# Fitting a minibinder to the small subunit of exodeoxyribonuclease 7

How do you cover the oily side chains of a helical surface without stranding the polar and charged groups among them? That is the problem posed by this site on the exodeoxyribonuclease 7 small subunit from Eubacteriales. Our 81-residue minibinder meets it with two helices. Every structure and binding outcome here is computed, and none is measured.

Target: MPKKKTYEEAIARLEEITGQLEKGGIPLEQSLKLFEEGTKLSAYCYKILNEAQQKVTELSTDDIEKEAAE

Starting design: MSEEEERIIRLLELIDILDPAVERNEEIKEKLFAAILARVPNPEISKEVREMFEDVIERAEKIAEKLEEIKEELERRLRRR

Predicted complex (target, then binder):
């Protein structure tokens, strides 16, 4: 899978996977593969969201974060 | 019109993009979770699937909470001006 998908592209694929699972008629084995792909895409989306949130935090409290280094 | 106000406005624009993305991600996670549970008849496997998703759900809530806090603080700074 290409790893340069935007957040929106990853969400769209997650919607496709979810829709396929909701419709049913997919064998269990294929359903688990779709779920696994969905889980990986979800983790990817959270990484993007977390990185974006951290950037907003840095830009809004730059000096304070440097002093409070974890 | 300070540099600080321009930076705050830019940050609010970023949050404006992120908020709907977080909401949509949460909706899709819940649908994905429910859809796979309908395919897994064994309750113990369903419990493992739930546990796998709890961490993901908790991460989404933390992101949304942090973004809301930052957004409220930035909006307060702008409204006081």
């Amino acid at each position: 899978m290409p790893k340069k998908k935007t957040y929106e592209e990853a969400i769209a694929r997650l919607e496709e996977i979810t829709g396929q699972l909701e419709k049913g008629g997919i064998p269990l084995e294929q359903s688990l593969k779709l779920f696994e792909e969905g889980t990986k895409l979800s983790a990817y989306c959270y990484k993007i969201l977390n990185e974006a949130q951290q950037k907003v935090t840095e830009l809004s409290t730059d000096d304070i974060e440097k002093e409070a280094a974890e | 019109m300070s540099e600080e106000e321009e930076r705050i406005i830019r940050l609010l624009e970023l949050i404006d993009i992120l908020d709907p993305a977080v909401e949509r991600n949460e909706e899709i996670k819940e649908k994905l979770f429910a859809a796979i549970l309908a395919r897994v008849p064994n309750p113990e496997i369903s419990k493992e699937v739930r546990e796998m998703f709890e961490d993901v759900i908790e991460r989404a809530e933390k992101i949304a909470e942090k973004l809301e806090e930052i957004k409220e603080e930035l909006e307060r700074r702008l409204r006081r001006r």

Each mutant carries one substitution in the binder and is compared with the incumbent, the best design so far. A substitution is kept only if it improves on the incumbent.

## N25I

What impact does N25I have on binding?

Prediction: Binding strength increases, and this mutant becomes the incumbent.

On the binder's first helix, N25 touches target I11, Y46 and L49 and hydrogen-bonds to Y46. Isoleucine gives up that bond and the L49 contact, keeps against I11 and Y46, and reaches C45. Such oily surroundings probably suit a hydrocarbon better than an amide, which is costly to strip of water.

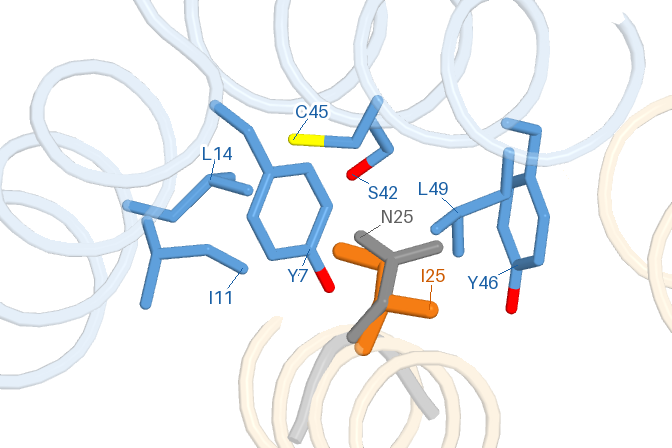
N25I near target I11, C45, Y46 and L49, with the old side chain gray, the new one orange and target residues blue. Here and below, any dashes link polar atoms that lie close in one sampled model; some don't hold up in repeat predictions, and the text doesn't count them.

## R59Q

Is it correct to say that R59Q outperforms the incumbent?

Prediction: No, performance is on par.

Binder R59, on the second helix, only grazes target A43, and glutamine only grazes Y46. Exchanging one flexible polar side chain for another seems to matter little at this margin.

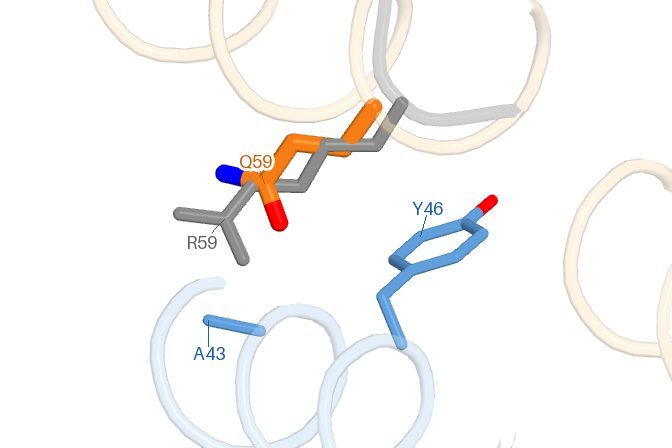
R59Q with target A43 and Y46.

## L11F

Which binds more strongly, L11F or the incumbent?

Prediction: The incumbent binds more strongly.

Leucine and phenylalanine at this first-helix position both rest against target V56, L59 and S60. The ring finds no new partner, while binder I70 loses touch with target V56. The extra bulk may hold the neighboring helix away.

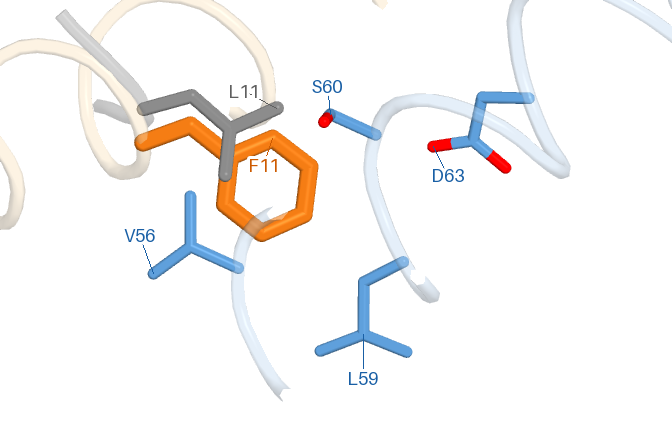
L11F beside target V56, L59, S60 and D63.

## I63L

True or false: I63L would outperform the incumbent.

Prediction: True, by a wide margin. The new incumbent carries N25I+I63L.

On the second helix, binder I63 lies against target Y46, L49 and N50. Leucine keeps the first two and trades N50 for Q53. Elsewhere, binder F33 meets target F35 and binder V56 meets target S42, although binder I70 leaves target V56. The side chains are isomers, so shape is the likely cause: leucine branches farther from the backbone, favors helices more, and may let the surfaces settle together.

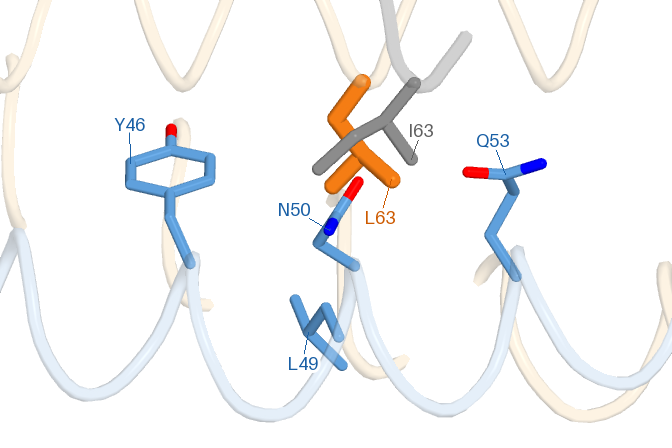
I63L among target Y46, L49, N50 and Q53.

## K29M

How does K29M affect binding strength?

Prediction: It decreases sharply.

Binder K29, on the first helix, lies against target Y46, whereas methionine turns toward G38, T39 and S42. The first helix gains contacts, but the second loses its grip in several places: binder F53 parts from target F35, binder V56 from S42, and binder L63 from Y46. An uncharged side chain may burrow inward and displace its neighbors.

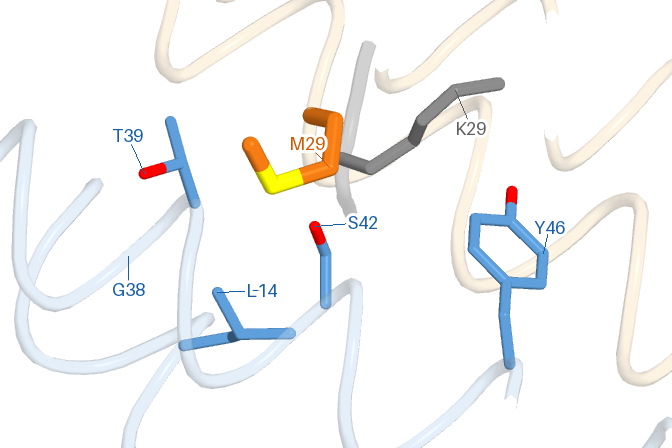
K29M with target G38, T39, S42 and Y46.

## L32H

Would it be correct to say that L32H beats the incumbent?

Prediction: No, it underperforms badly.

Binder L32, on the first helix, nestles against target F35 and G38. With histidine, no reliable bound arrangement emerges, so its contacts are unknown. A flat, polar ring plausibly fits poorly in the space left by the target's glycine.

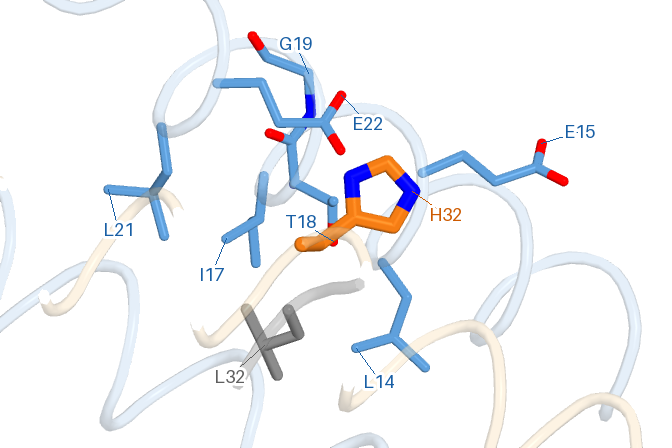
L32H overlaid on the incumbent's pose, near target L14, I17, T18 and L21.

## R39I

How does R39I rank against the incumbent?

Prediction: The incumbent is stronger.

Binder R39, late in the first helix, hydrogen-bonds to the backbone of target L21 and E22. Isoleucine touches target L21 and S31, but its side chain cannot donate hydrogen bonds. Carbonyls near a helix end often need donors, and oily contact apparently does not make up the loss.

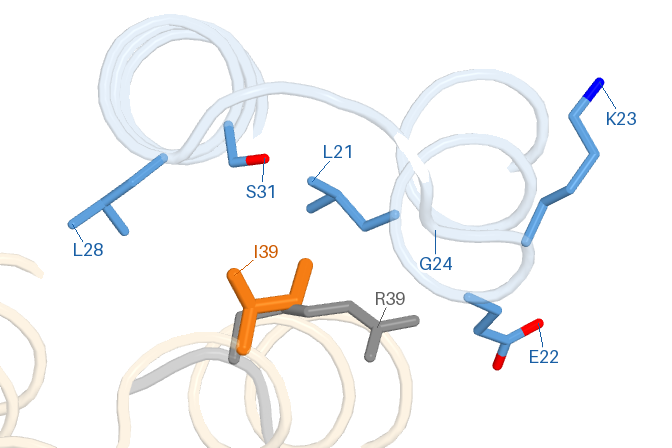
R39I near target L21, E22 and S31.

## L32I

True or false: L32I would bind better than the incumbent.

Prediction: False, it would fall far short.

Isoleucine is as oily as the leucine that meets target F35 and G38, yet the model again cannot place the binder with confidence. Taken with histidine, this suggests that the position needs leucine's particular shape.

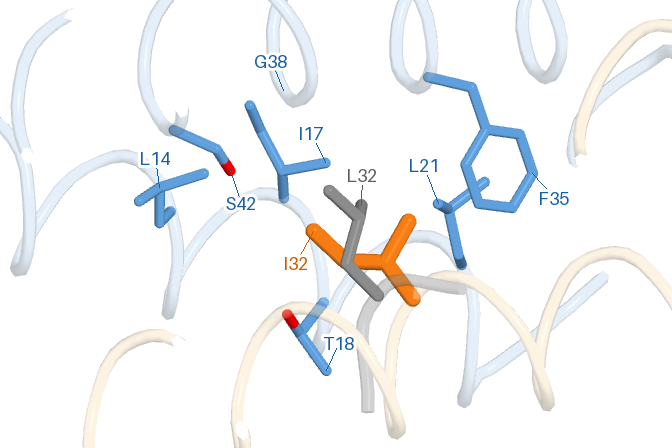
L32I with target L21, F35, G38 and S42.

## E4Q

What does E4Q do to binding?

Prediction: Binding strength is essentially unaffected.

Binder E4, at the start of the first helix, sits close to the like-charged target E67. Glutamine removes the charge and rests against E67. Water probably screens the repulsion at this edge already, leaving little to gain.

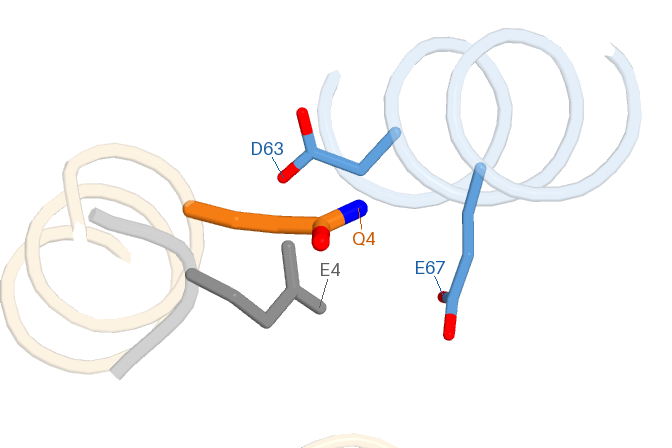
E4Q near target D63 and E67.

## L18Y

Is it correct that L18Y outperforms the incumbent?

Prediction: No, it underperforms.

Binder L18, on the first helix, covers target A52. Tyrosine retains that contact and adds target V56, so the contacts alone do not explain the decline. Its larger ring and hydroxyl may be awkward to bury here.

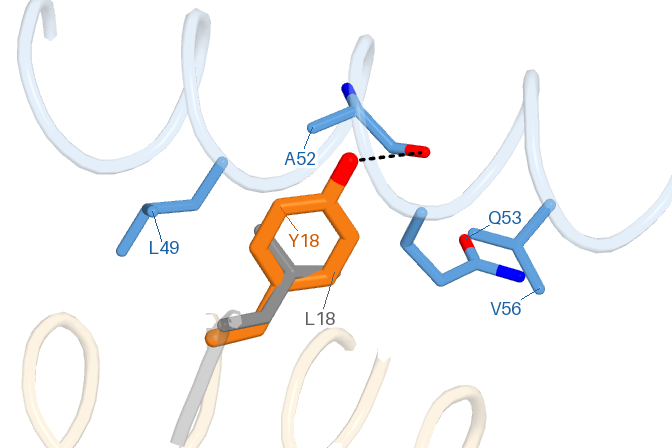
L18Y beside target L49, A52, Q53 and V56.

## R59W

Which is the stronger binder, R59W or the incumbent?

Prediction: The incumbent is stronger.

In the current incumbent, binder R59 rests on target A43 and Y46. Tryptophan shifts to Y46 and K47, and binder R77 gains a hydrogen bond to the backbone of target S60. Since glutamine is tolerated in the earlier design, the trouble probably lies with the bulky ring more than the missing charge.

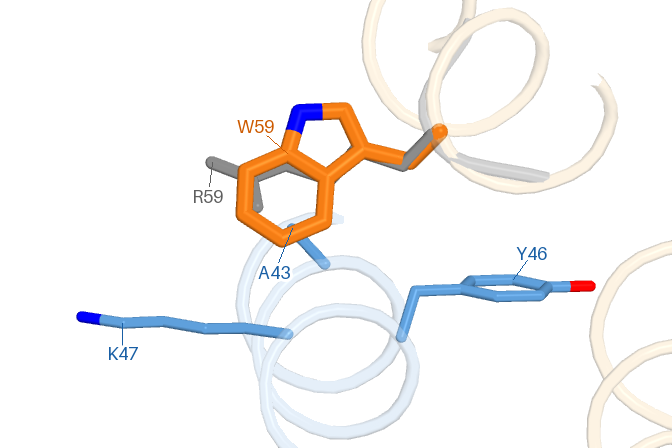
R59W with target A43, Y46 and K47.

## E26R

True or false: E26R would outperform the incumbent.

Prediction: False, it would do far worse.

Binder E26, on the first helix, hydrogen-bonds to target Y46. The arginine mutant yields no dependable model of the complex. Glutamate can accept a bond from the tyrosine hydroxyl while arginine's side chain cannot, although the charge reversal could also contribute.

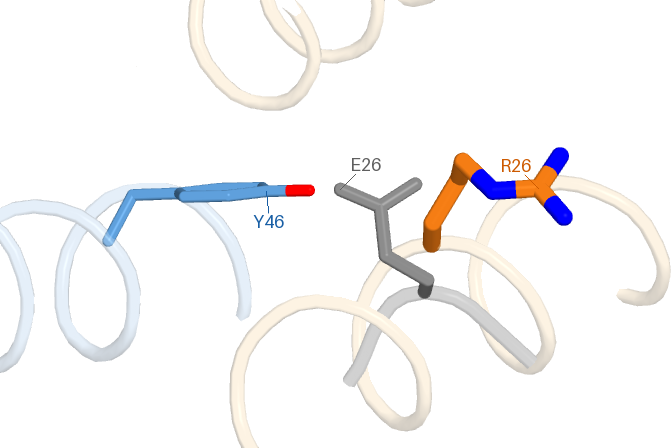
E26R beside target Y46.

## V56L

What impact does V56L have on binding?

Prediction: Binding strength decreases.

Binder V56, on the second helix, sits among target T39, S42, A43 and Y46. Leucine touches the same residues, but binder F33 loses target F35. Valine may already fill the space, so that an extra carbon props the surfaces apart.

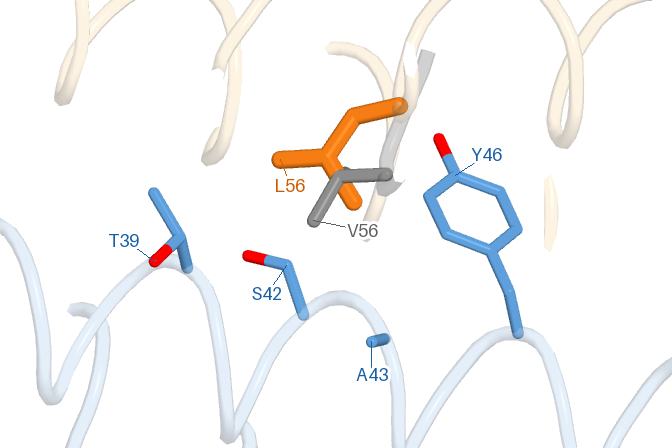
V56L among target T39, S42, A43 and Y46.

## R7E

Is it correct to say that R7E improves on the incumbent?

Prediction: No, the two are on par.

Binder R7, early in the first helix, forms a salt bridge with target D63. Glutamate abandons it and merely brushes target L59. This peripheral ion pair seems to contribute little, perhaps because water serves both charges nearly as well.

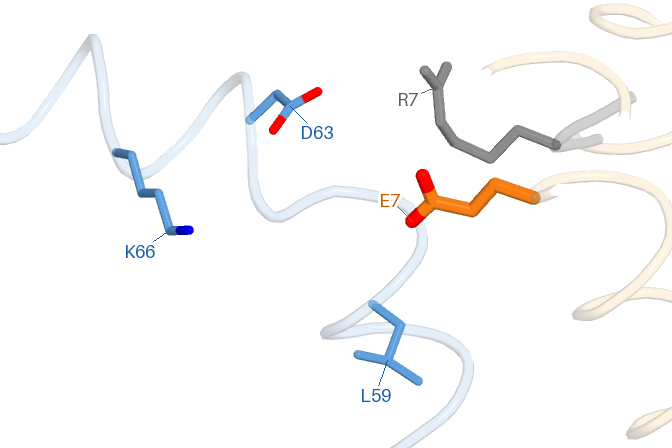
R7E near target L59, D63 and K66.

## V56K

Where does V56K rank against the incumbent?

Prediction: The incumbent binds much more strongly.

Of valine's partners, target T39, S42, A43 and Y46, lysine retains only A43. Binder F33 again loses target F35, and new contacts elsewhere do not compensate. Lysine likely adds the cost of burying a charge to the size problem seen with leucine.

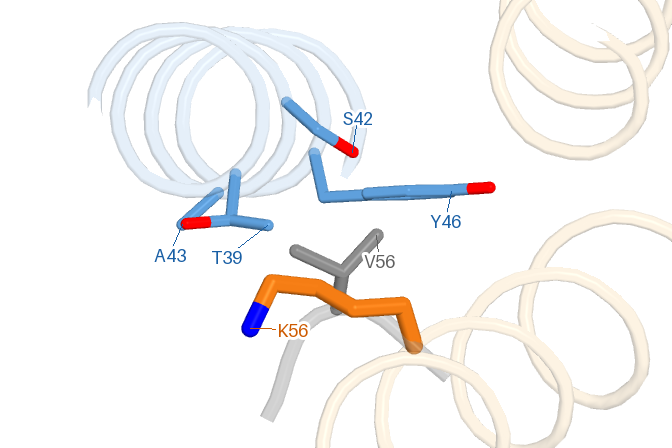
V56K with target T39, S42, A43 and Y46.

## D55L

True or false: D55L would beat the incumbent.

Prediction: False, it would underperform.

Aspartate and leucine at this second-helix position both just skim target A43, and binder R59 gains a hydrogen bond to that residue's backbone. These contacts leave the decline unexplained, though leucine may remain unfavorably exposed to water.

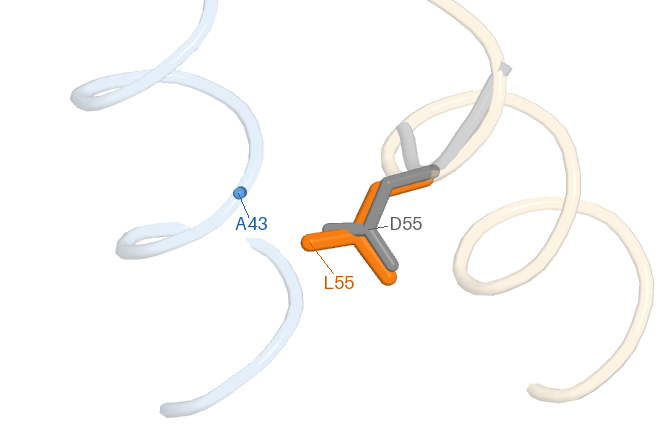
D55L beside target A43.

## A60Y

How does binding respond to A60Y?

Prediction: It weakens greatly.

Binder A60, on the second helix, sits against target Y46. Tyrosine keeps that contact and hydrogen-bonds to the backbone of target S42 and Y46. However, binder I25 and V56 both lose Y46, and binder F33 loses F35. Despite some gains farther along the helix, the large ring appears to wedge open a close fit.

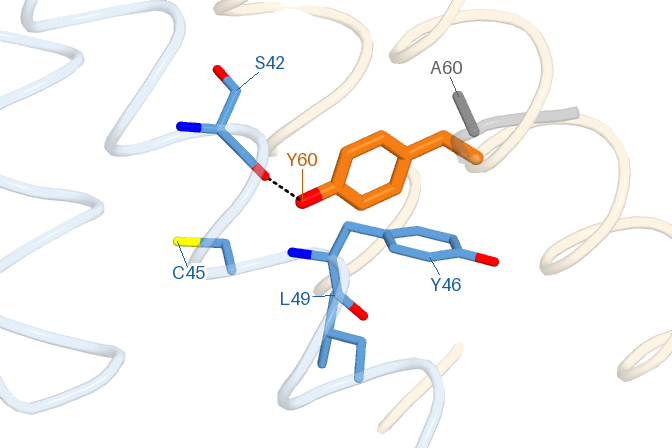
A60Y among target S42, C45, Y46 and L49.

## R39M

Is it correct that R39M outperforms the incumbent?

Prediction: No, it performs far worse.

Methionine is long and flexible like arginine, but cannot replace its hydrogen bonds to the backbone of target L21 and E22. No trustworthy placement of the binder results. Both nonpolar replacements thus point to a need for a donor, though why methionine fares worse than isoleucine is unclear.

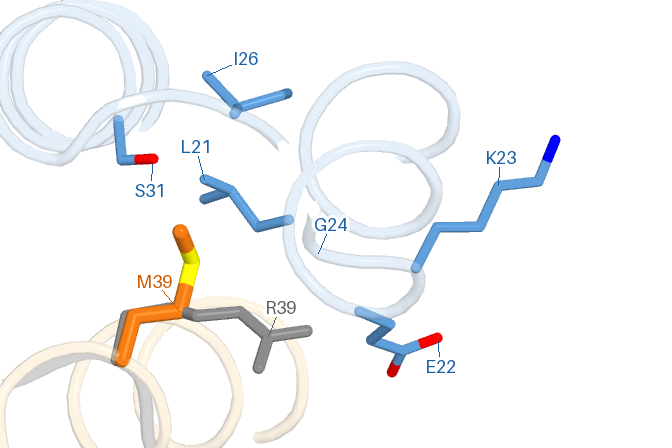
R39M near target L21, E22, K23 and G24.

## R59F

Which binds more strongly, R59F or the incumbent?

Prediction: The incumbent binds more strongly.

Phenylalanine keeps arginine's contacts with target A43 and Y46, and binder R7 gains a hydrogen bond to the backbone of target L59. The contacts offer no clear cause, but the tryptophan and glutamine results also suggest that this margin prefers a flexible polar side chain to a ring.

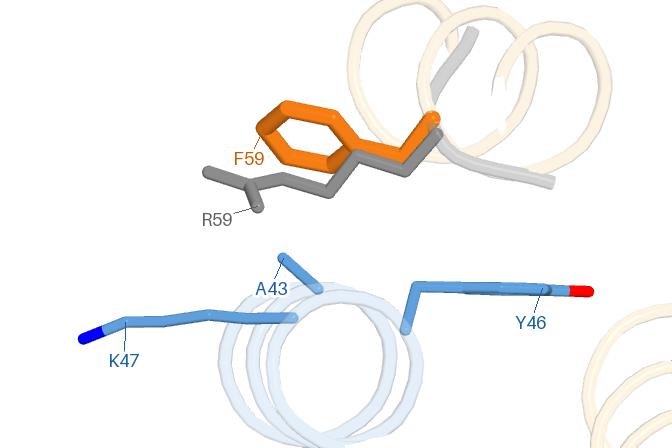
R59F with target A43, Y46 and K47.

## The resulting design

The best design is N25I+I63L. It is predicted to bind far better than the start, with a confidently modelled interface.

Final design: MSEEEERIIRLLELIDILDPAVERIEEIKEKLFAAILARVPNPEISKEVREMFEDVIERAEKLAEKLEEIKEELERRLRRR

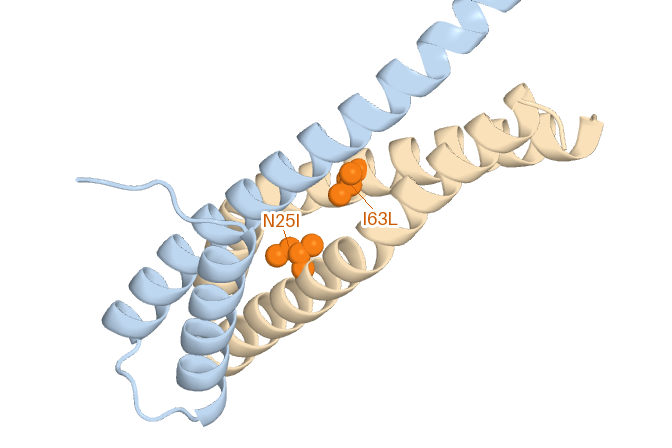
The final complex, with the target pale blue, the binder pale orange and the N25I+I63L side chains as orange spheres.

## What this target wants

The predictions favor closely fitted hydrocarbon around target Y46: isoleucine at binder position 25, leucine at 63, compact valine at 56 and small alanine at 60. Binder E26 supplies a hydrogen bond to that tyrosine, and binder K29 lies against it.

Target F35 centers another patch, covered by binder L32, F33, I36, V49, M52 and F53. Only L32 is tested among these, and even its isomer fares badly in the models. Nearby, the backbone of target L21 and E22 appears to want a donor such as binder R39. Toward target A52 and V56, leucines at binder positions 11 and 18 are favored over aromatic rings.

The charges at binder positions 4 and 7 appear to matter little, while 55 and 59 are best left polar. Above all, the predictions argue against enlarging side chains that already fit, burying a charge, or removing the hydrogen bonds made by binder E26 and R39.